# Changing a minibinder against RimO

The target is the N-terminal MTTase domain of ribosomal protein uS12 methylthiotransferase RimO from Chlorobium phaeobacteroides.

Target sequence: RSIFLLSLGCSKNTVDSERLIGQARRKGLSFTNEPDEADIVIINTCGFIADAKTESIDEILAAAEKRKNGEIEALYVMGCLSALYAAELRAELPEVDRFFGTADLPEILNILGTAYD

Starting binder sequence: PSIPEAVEKLIEEFSKLIEEGEDIEETARRFVKNIKNENLLRQFRILLSHKYPSLKDFLQEIKNN

The predicted pose of the binder on its target:
């Protein structure tokens, strides 16, 4: 239905997020700027500096609570923190429906399109 | 302090004790036992197991005391 995308950290993540939004909109997917209105949450993470790393994990944990409580239908995590900390995050965060690495836009778009067909 | 600030301080404290020669598994057990906030504990386990990969299985083993 509607997607909230949280882009954390750096200008590279902003560019990747803008590409995702643009391609998803061409496929008919809707985005909202209101996190409380979203059915799907995507967090584009940064893990290159300590402040961004811990802030990214905190945002994932907050979104995981919403997923656990049924406030959102799906939670996806992408970006460099997801790639660097894949094993640790998967072990600790079963609430996340899928983890993606950097530049996995085609895979993300396929899952979003399939979930809404 | 925010949870990101608190977990960074805990990791720094842990690392300092290891540099001083404390046993890594005994120190990890003590830190895990003393962290009461669940979100803080989950962040601590993620960051600690990444920094000290040898603790990964141990941290999962003691997850329930």
């Amino acid at each position: 239905r509607s997607i909230f995308l949280l882009s954390l950290g750096c200008s590279k993540n902003t560019v990747d997020s803008e590409r995702l939004i643009g391609q998803a909109r061409r496929k008919g997917l809707s985005f909202t700027n209101e996190p409380d209105e979203a059915d799907i949450v995507i967090i584009n993470t940064c893990g290159f500096i300590a402040d961004a790393k811990t802030e990214s994990i905190d945002e994932i944990l907050a979104a995981a609570e919403k997923r656990k409580n049924g406030e959102i239908e799906a939670l996806y995590v992408m970006g460099c923190l997801s790639a660097l900390y894949a094993a640790e995050l998967r072990a600790e965060l079963p609430e996340v429906d899928r983890f993606f690495g950097t530049a996995d836009l085609p895979e993300i778009l396929n899952i979003l399109g399939t979930a809404y067909d | 302090p925010s949870i990101p600030e608190a977990v960074e301080k805990l990791i720094e404290e842990f690392s300092k004790l290891i540099e001083e020669g404390e046993d890594i598994e005994e120190t990890a057990r003590r830190f895990v036992k003393n962290i009461k906030n669940e979100n803080l504990l989950r962040q601590f386990r993620i960051l600690l197991s990444h920094k000290y990969p040898s603790l990964k299985d141990f941290l999962q083993e003691i997850k329930n005391n």

All structures and outcomes here are computed rather than measured, and real binding may differ.

## H50V and K56L

Should I prioritize H50V with K56L when choosing binders to make?

Yes, predicted binding rises, and this becomes the current lead. On binder helix 3, V50 rests against the target's Y85 and E88 as histidine did, but gives up a hydrogen bond to E88. On helix 4, K56 only grazed the target's A87, whereas leucine settles against both A87 and E88. That closer fit may explain the gain, though this round cannot separate the changes.

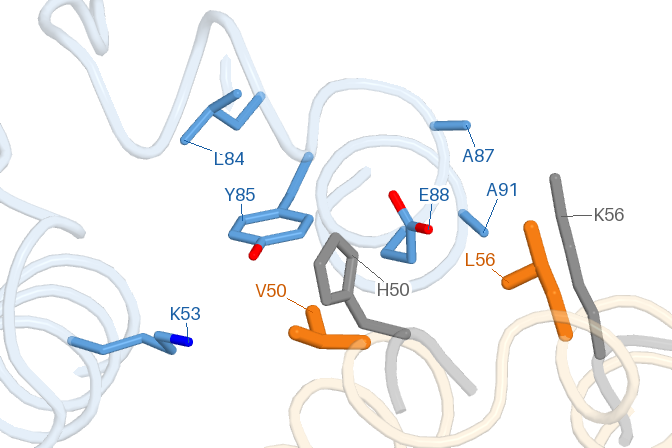
H50V and K56L near target Y85, A87 and E88, with old side chains in gray, new ones in orange and target residues in blue. In every panel, a dashed line is a polar contact in that particular model; the text counts only contacts that most of the models share.

## Q43M

How would you describe the impact of Q43M on binding?

Positive, the model suggests, and the change is kept. Q43, on helix 3, lay against the target's I57, D58 and L61 and hydrogen-bonded to D58. Methionine loses the bond but keeps those neighbors and adds target T54, which binder L47 stops touching. A flexible nonpolar chain probably suits the oily I57 and L61 better than an amide.

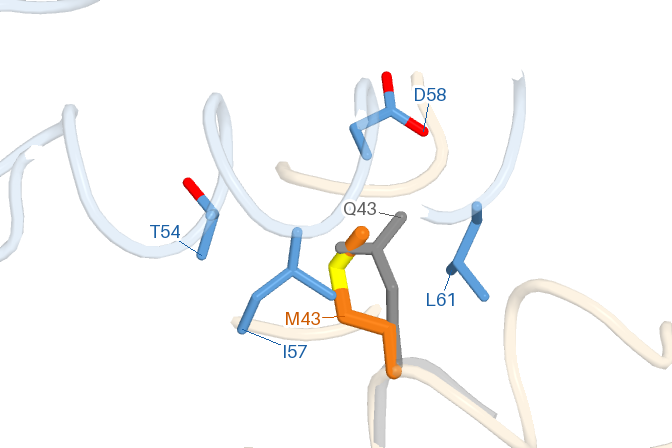
Q43M beside target T54, I57, D58 and L61.

## R42H, I46V and S49A

If R42H, I46V and S49A were adopted, would they be worth keeping?

No, predicted binding declines sharply, and the binder can no longer be placed reliably. All three sit on helix 3. R42 formed salt bridges with the target's E92 and E95, I46 nestled among its I57, L89, E92 and L93, and S49 touched its E88. Histidine is shorter than arginine and mostly uncharged, so lost salt bridges are a plausible cause among several.

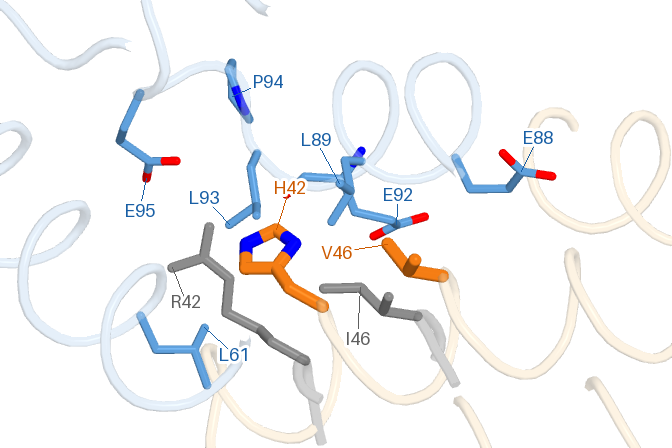
R42H and I46V near target L61, L89, E92 and E95.

## S15D, D23S and V50H

Do S15D, D23S and V50H compromise binding?

They are predicted to strengthen it, and all three join K56L and Q43M in the current lead. The restored H50 regains its hydrogen bond to the target's E88 while still lying against Y85. Positions 15, on helix 1, and 23, in a loop, have no lasting target contact before or after. The recovered bond is the most visible explanation, but the other changes could act indirectly.

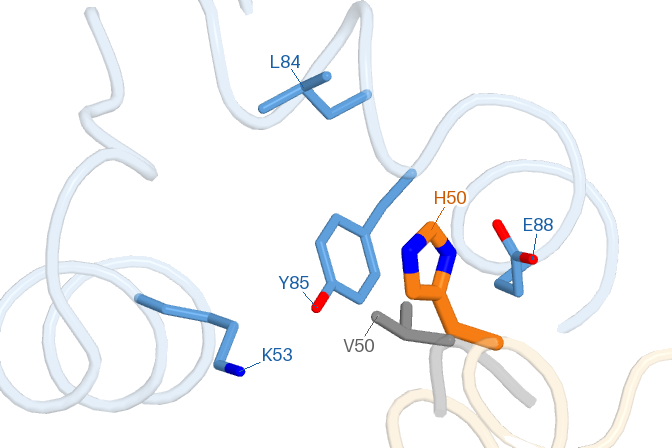
V50H beside target Y85 and E88.

## I46Q, L47R and H50N

How does a binder with I46Q, L47R and H50N compare with the current lead?

It is predicted to fall far behind, with no dependable placement on the target. Along helix 3, I46 covered the target's I57 and L89, L47 met its K53 and I57, and H50 bonded to its E88. Glutamine probably suits that hydrophobic patch poorly, and arginine could repel K53, but these remain guesses.

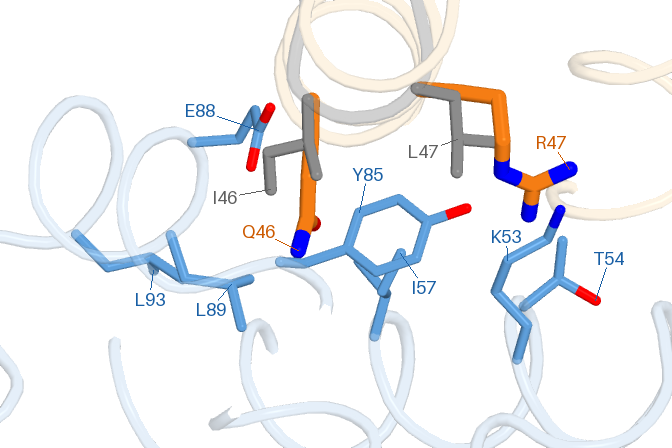
I46Q and L47R, laid onto the earlier design's pose, near target K53, I57 and L89.

## R42N, L56A and Q60E

Should R42N, L56A and Q60E be a priority?

No, expected binding falls steeply, and the model settles on no trustworthy arrangement. Asparagine lacks the charge that R42 offered the target's E92 and E95, and alanine lacks the reach of L56 toward its A87 and E88. Q60, on helix 4, hydrogen-bonded to target E92, which a glutamate would tend to repel. Any of these could contribute.

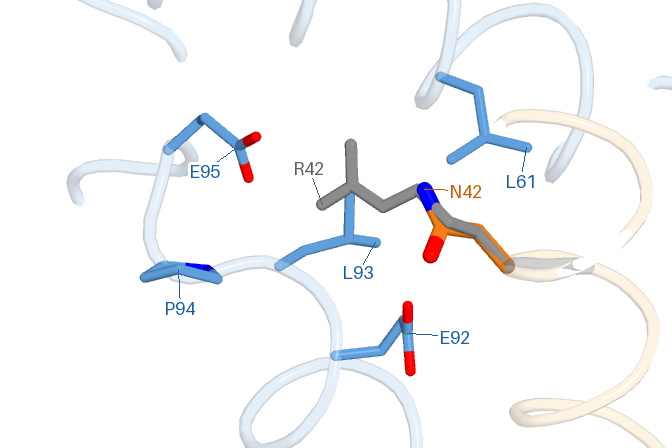
R42N, laid onto the earlier design's pose, near target L61, E92 and E95.

## N39D and L47F

What impact do N39D and L47F have on binding?

A negative one, by prediction. Position 39, on helix 3, touches the target's L61 either way, but now brings a charge to that nonpolar residue. F47 keeps leucine's contacts with target K53 and I57 and adds T54 and Y85, while binder M43 loses L61. The bulky ring may disturb the neighboring fit, or the aspartate may be the cost.

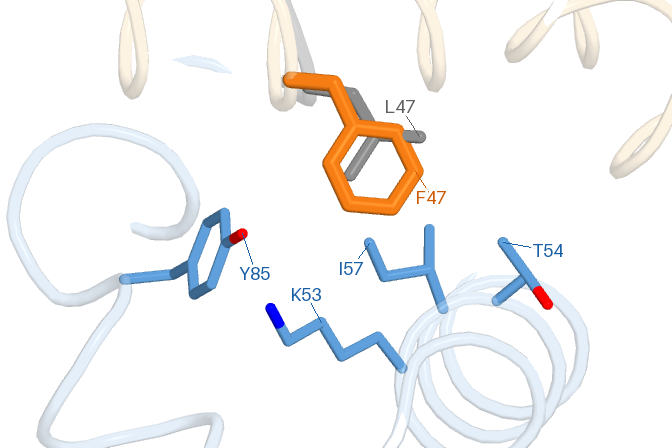
L47F among target K53, T54, I57 and Y85.

## I46V

Would I46V be worth keeping on its own?

No, modelled binding declines with it. Isoleucine reaches the target's I57, L89 and E92. Valine, one carbon smaller, keeps L89 and E92 and picks up E88, but no longer reaches I57. The extra carbon probably helps fill the hydrophobic space between the target's helices.

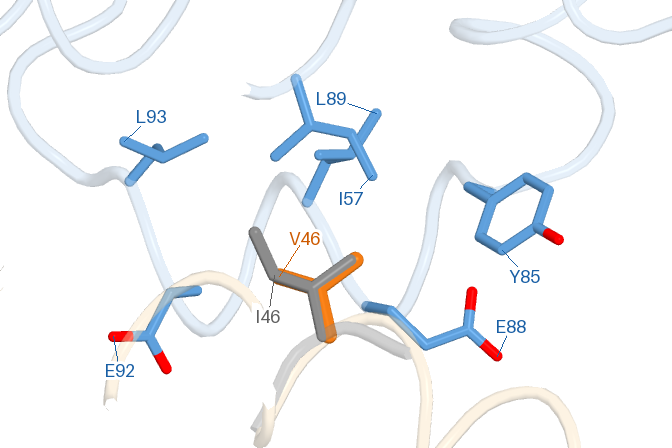
I46V near target I57, E88, L89 and E92.

## N39R, H50K and Q60A

Is binding compromised by N39R, H50K and Q60A?

Yes, according to the prediction. R39 gains a salt bridge and a backbone hydrogen bond with the target's D58. K50 trades histidine's bond to target E88 for one to the backbone of L84, and A60 loses glutamine's hold on target A91 and E92. The new bonds apparently do not make up for what is lost.

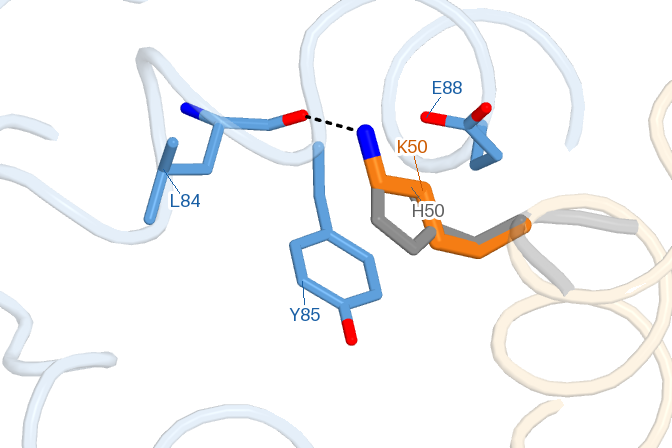
H50K beside target L84, Y85 and E88.

## P4Y and N39F

How do P4Y and N39F fare against the current lead?

They are expected to underperform it. On helix 1, Y4 keeps proline's contact with the target's T54 and adds D58, while F39 extends beyond target L61 to A62. Both rings touch more of the target, so the contacts do not explain the decline.

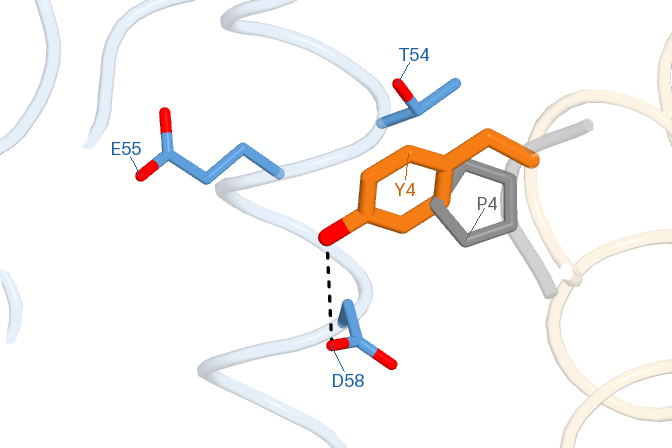
P4Y near target T54, E55 and D58.

## R42Y

Should I prioritize a binder carrying R42Y?

No, predicted binding drops heavily. Tyrosine still leans on the target's L61 and E92, but loses arginine's salt bridges to E92 and E95 and its hydrogen bond to the E92 backbone. The binder shifts, and its M43 parts from target D58 and L61. This lone change suggests that arginine's charge and bonding anchor the interface in a way bulk cannot.

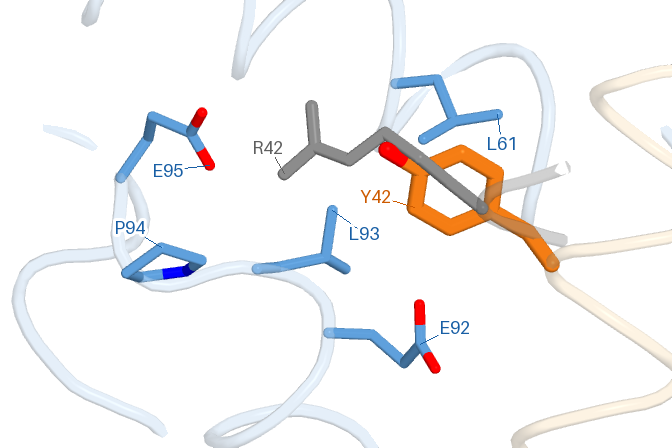
R42Y beside target L61, E92 and E95.

## L56N and Q60D

How would you describe the effect of L56N with Q60D?

Strongly negative, in the model. N56 has no stable contact where leucine met the target's A87 and E88. D60 only brushes target A91 and loses glutamine's hydrogen bond to E92. Binder K63 gains a bond to the A91 backbone, yet helix 4 seems to lose most of its grip, and the added negative charge may suit this acidic surface poorly.

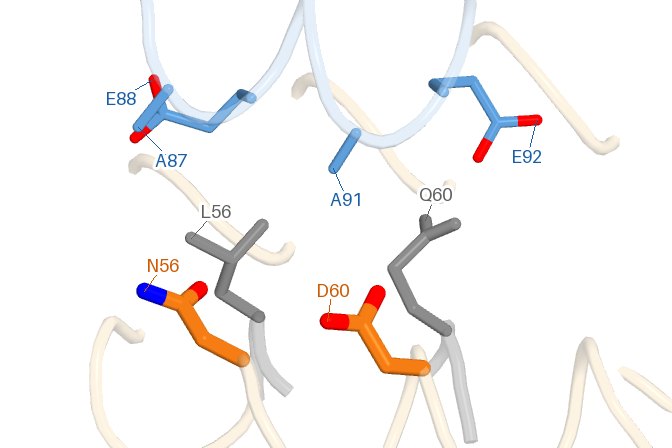
L56N and Q60D facing target A87, E88, A91 and E92.

## E8Q, H50A and Q60H

Would E8Q, H50A and Q60H be worth adopting?

No, computed binding weakens. On helix 1, Q8 removes a negative charge close to the target's D51, which should help, but makes only glancing contacts. A50 and H60 stay against the target while losing the hydrogen bonds to its E88 and E92, respectively. Those losses may outweigh any relief from repulsion.

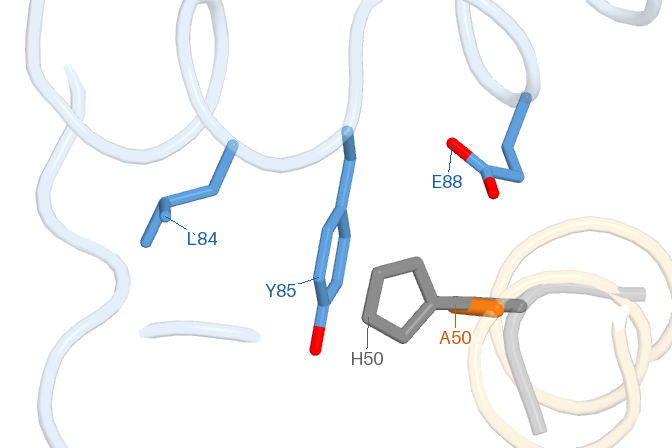
H50A near target L84, Y85 and E88.

## L47F and H50N

Does pairing L47F with H50N compromise binding?

Yes, the predicted loss is large. F47 again spreads from the target's K53 and I57 onto T54 and Y85. N50 keeps a hydrogen bond to target E88 and adds one to Y85, so the contacts give no clear reason for the drop. Perhaps histidine's ring matters as well as its bond, or phenylalanine crowds the site.

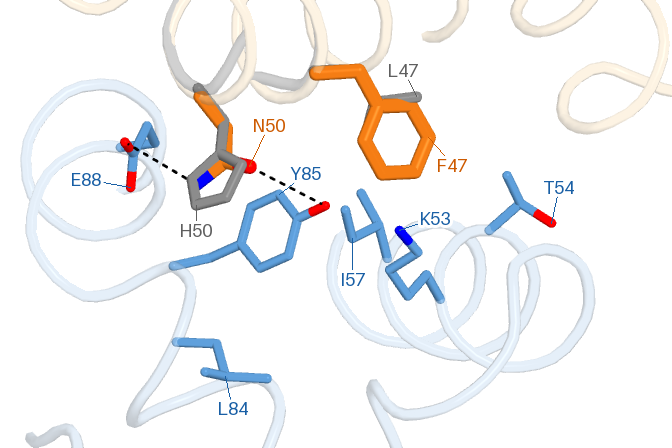
L47F and H50N near target K53, I57, Y85 and E88.

## R42L, R45N and Q60Y

How does a binder with R42L, R45N and Q60Y measure up?

It is predicted to trail the current lead by far, and its position on the target becomes uncertain. R42 and R45, both on helix 3, formed salt bridges with the target's E92, and Q60 hydrogen-bonded to it. Replacing all three probably leaves that glutamate without suitable partners.

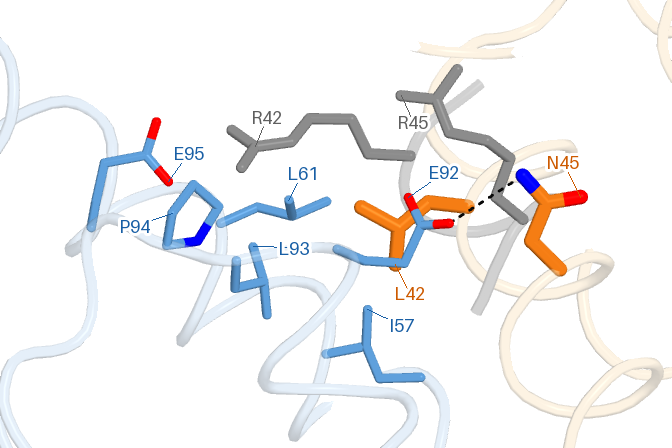
R42L and R45N near target L61, E92 and E95.

## P4I and N39D

Do P4I and N39D deserve priority?

No, expected binding falls. I4 touches the target's T54 just as proline did, while D39 makes only faint contact with target L61, where asparagine rested more fully. Both designs containing N39D decline, possibly because the target's acidic face disfavors it, but neither tests it alone.

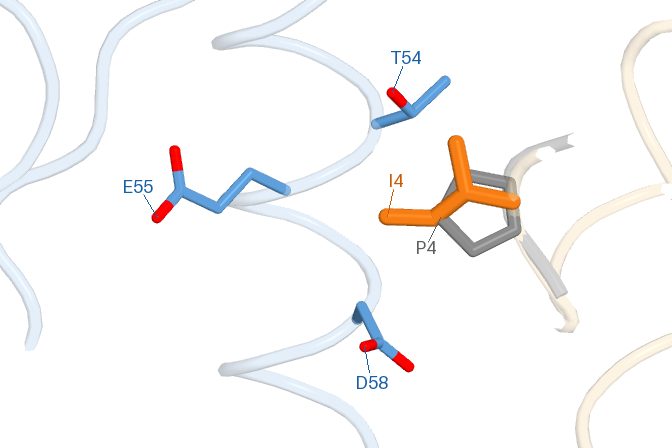
P4I near target T54, E55 and D58.

## L47V and L56V

What is the impact of L47V with L56V?

Negative, the model indicates. V47 only skims the target's K53 and I57, and V56 only skims its A87 and E88, along with A91. Leucine sat firmly at both sites. Valine is nonpolar too, but is probably too short, and its branched shape is less favorable in helices.

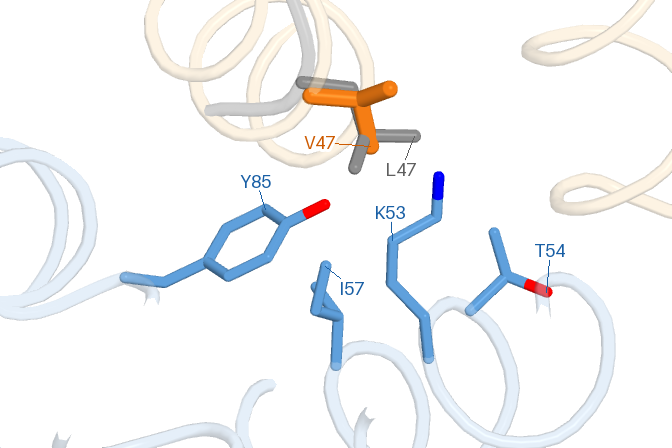
L47V near target K53, T54, I57 and Y85.

## L56S

Is L56S worth keeping for binding?

No, predicted binding declines. The small, polar serine makes no lasting contact where leucine lay against the target's A87 and E88, and a new contact between binder P4 and target D58 does not compensate. Because this change comes alone, it supports a real role for leucine in the modelled interface.

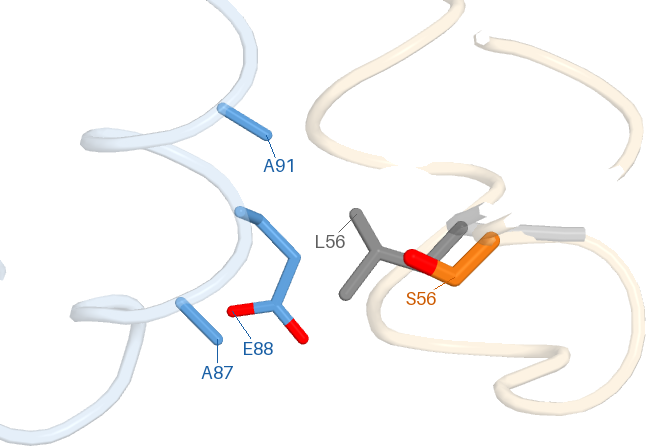
L56S facing target A87, E88 and A91.

## What the target wants

Which design comes out best?

It is the one from round 4, which differs from the start by S15D, D23S, Q43M and K56L. Its interface is modelled with confidence, and its predicted binding is far better than the starting binder's.

Final binder sequence: PSIPEAVEKLIEEFDKLIEEGESIEETARRFVKNIKNENLLRMFRILLSHKYPSLLDFLQEIKNN

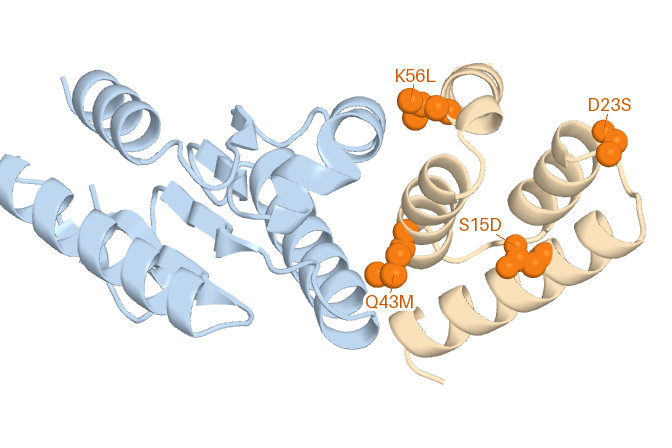
The whole final complex, with the target in pale blue, the binder in pale orange and side chains that differ from the start as orange spheres.

What do the predictions favor in a binder?

They favor a nonpolar center on helix 3, with M43 against the target's I57 and L61, I46 reaching its I57 and L89, and L47 beside its K53 and I57. On helix 4, they favor L56 against target A87 and E88.

Around that center, the target's glutamates call for positive charges and hydrogen-bond donors. Binder R42 pairs with E92 and E95, R45 and Q60 also engage E92, and H50 bonds to E88. Single changes support the choices at 42, 43, 46 and 56, while those at 45, 47, 50 and 60 rest on combined changes.

The predictions argue against replacing R42, shortening I46 or the leucines, and probably against adding acidic residues at 39 or 60. Aromatic rings at 4, 39 and 47 add contact without improving predicted binding in the combinations tried.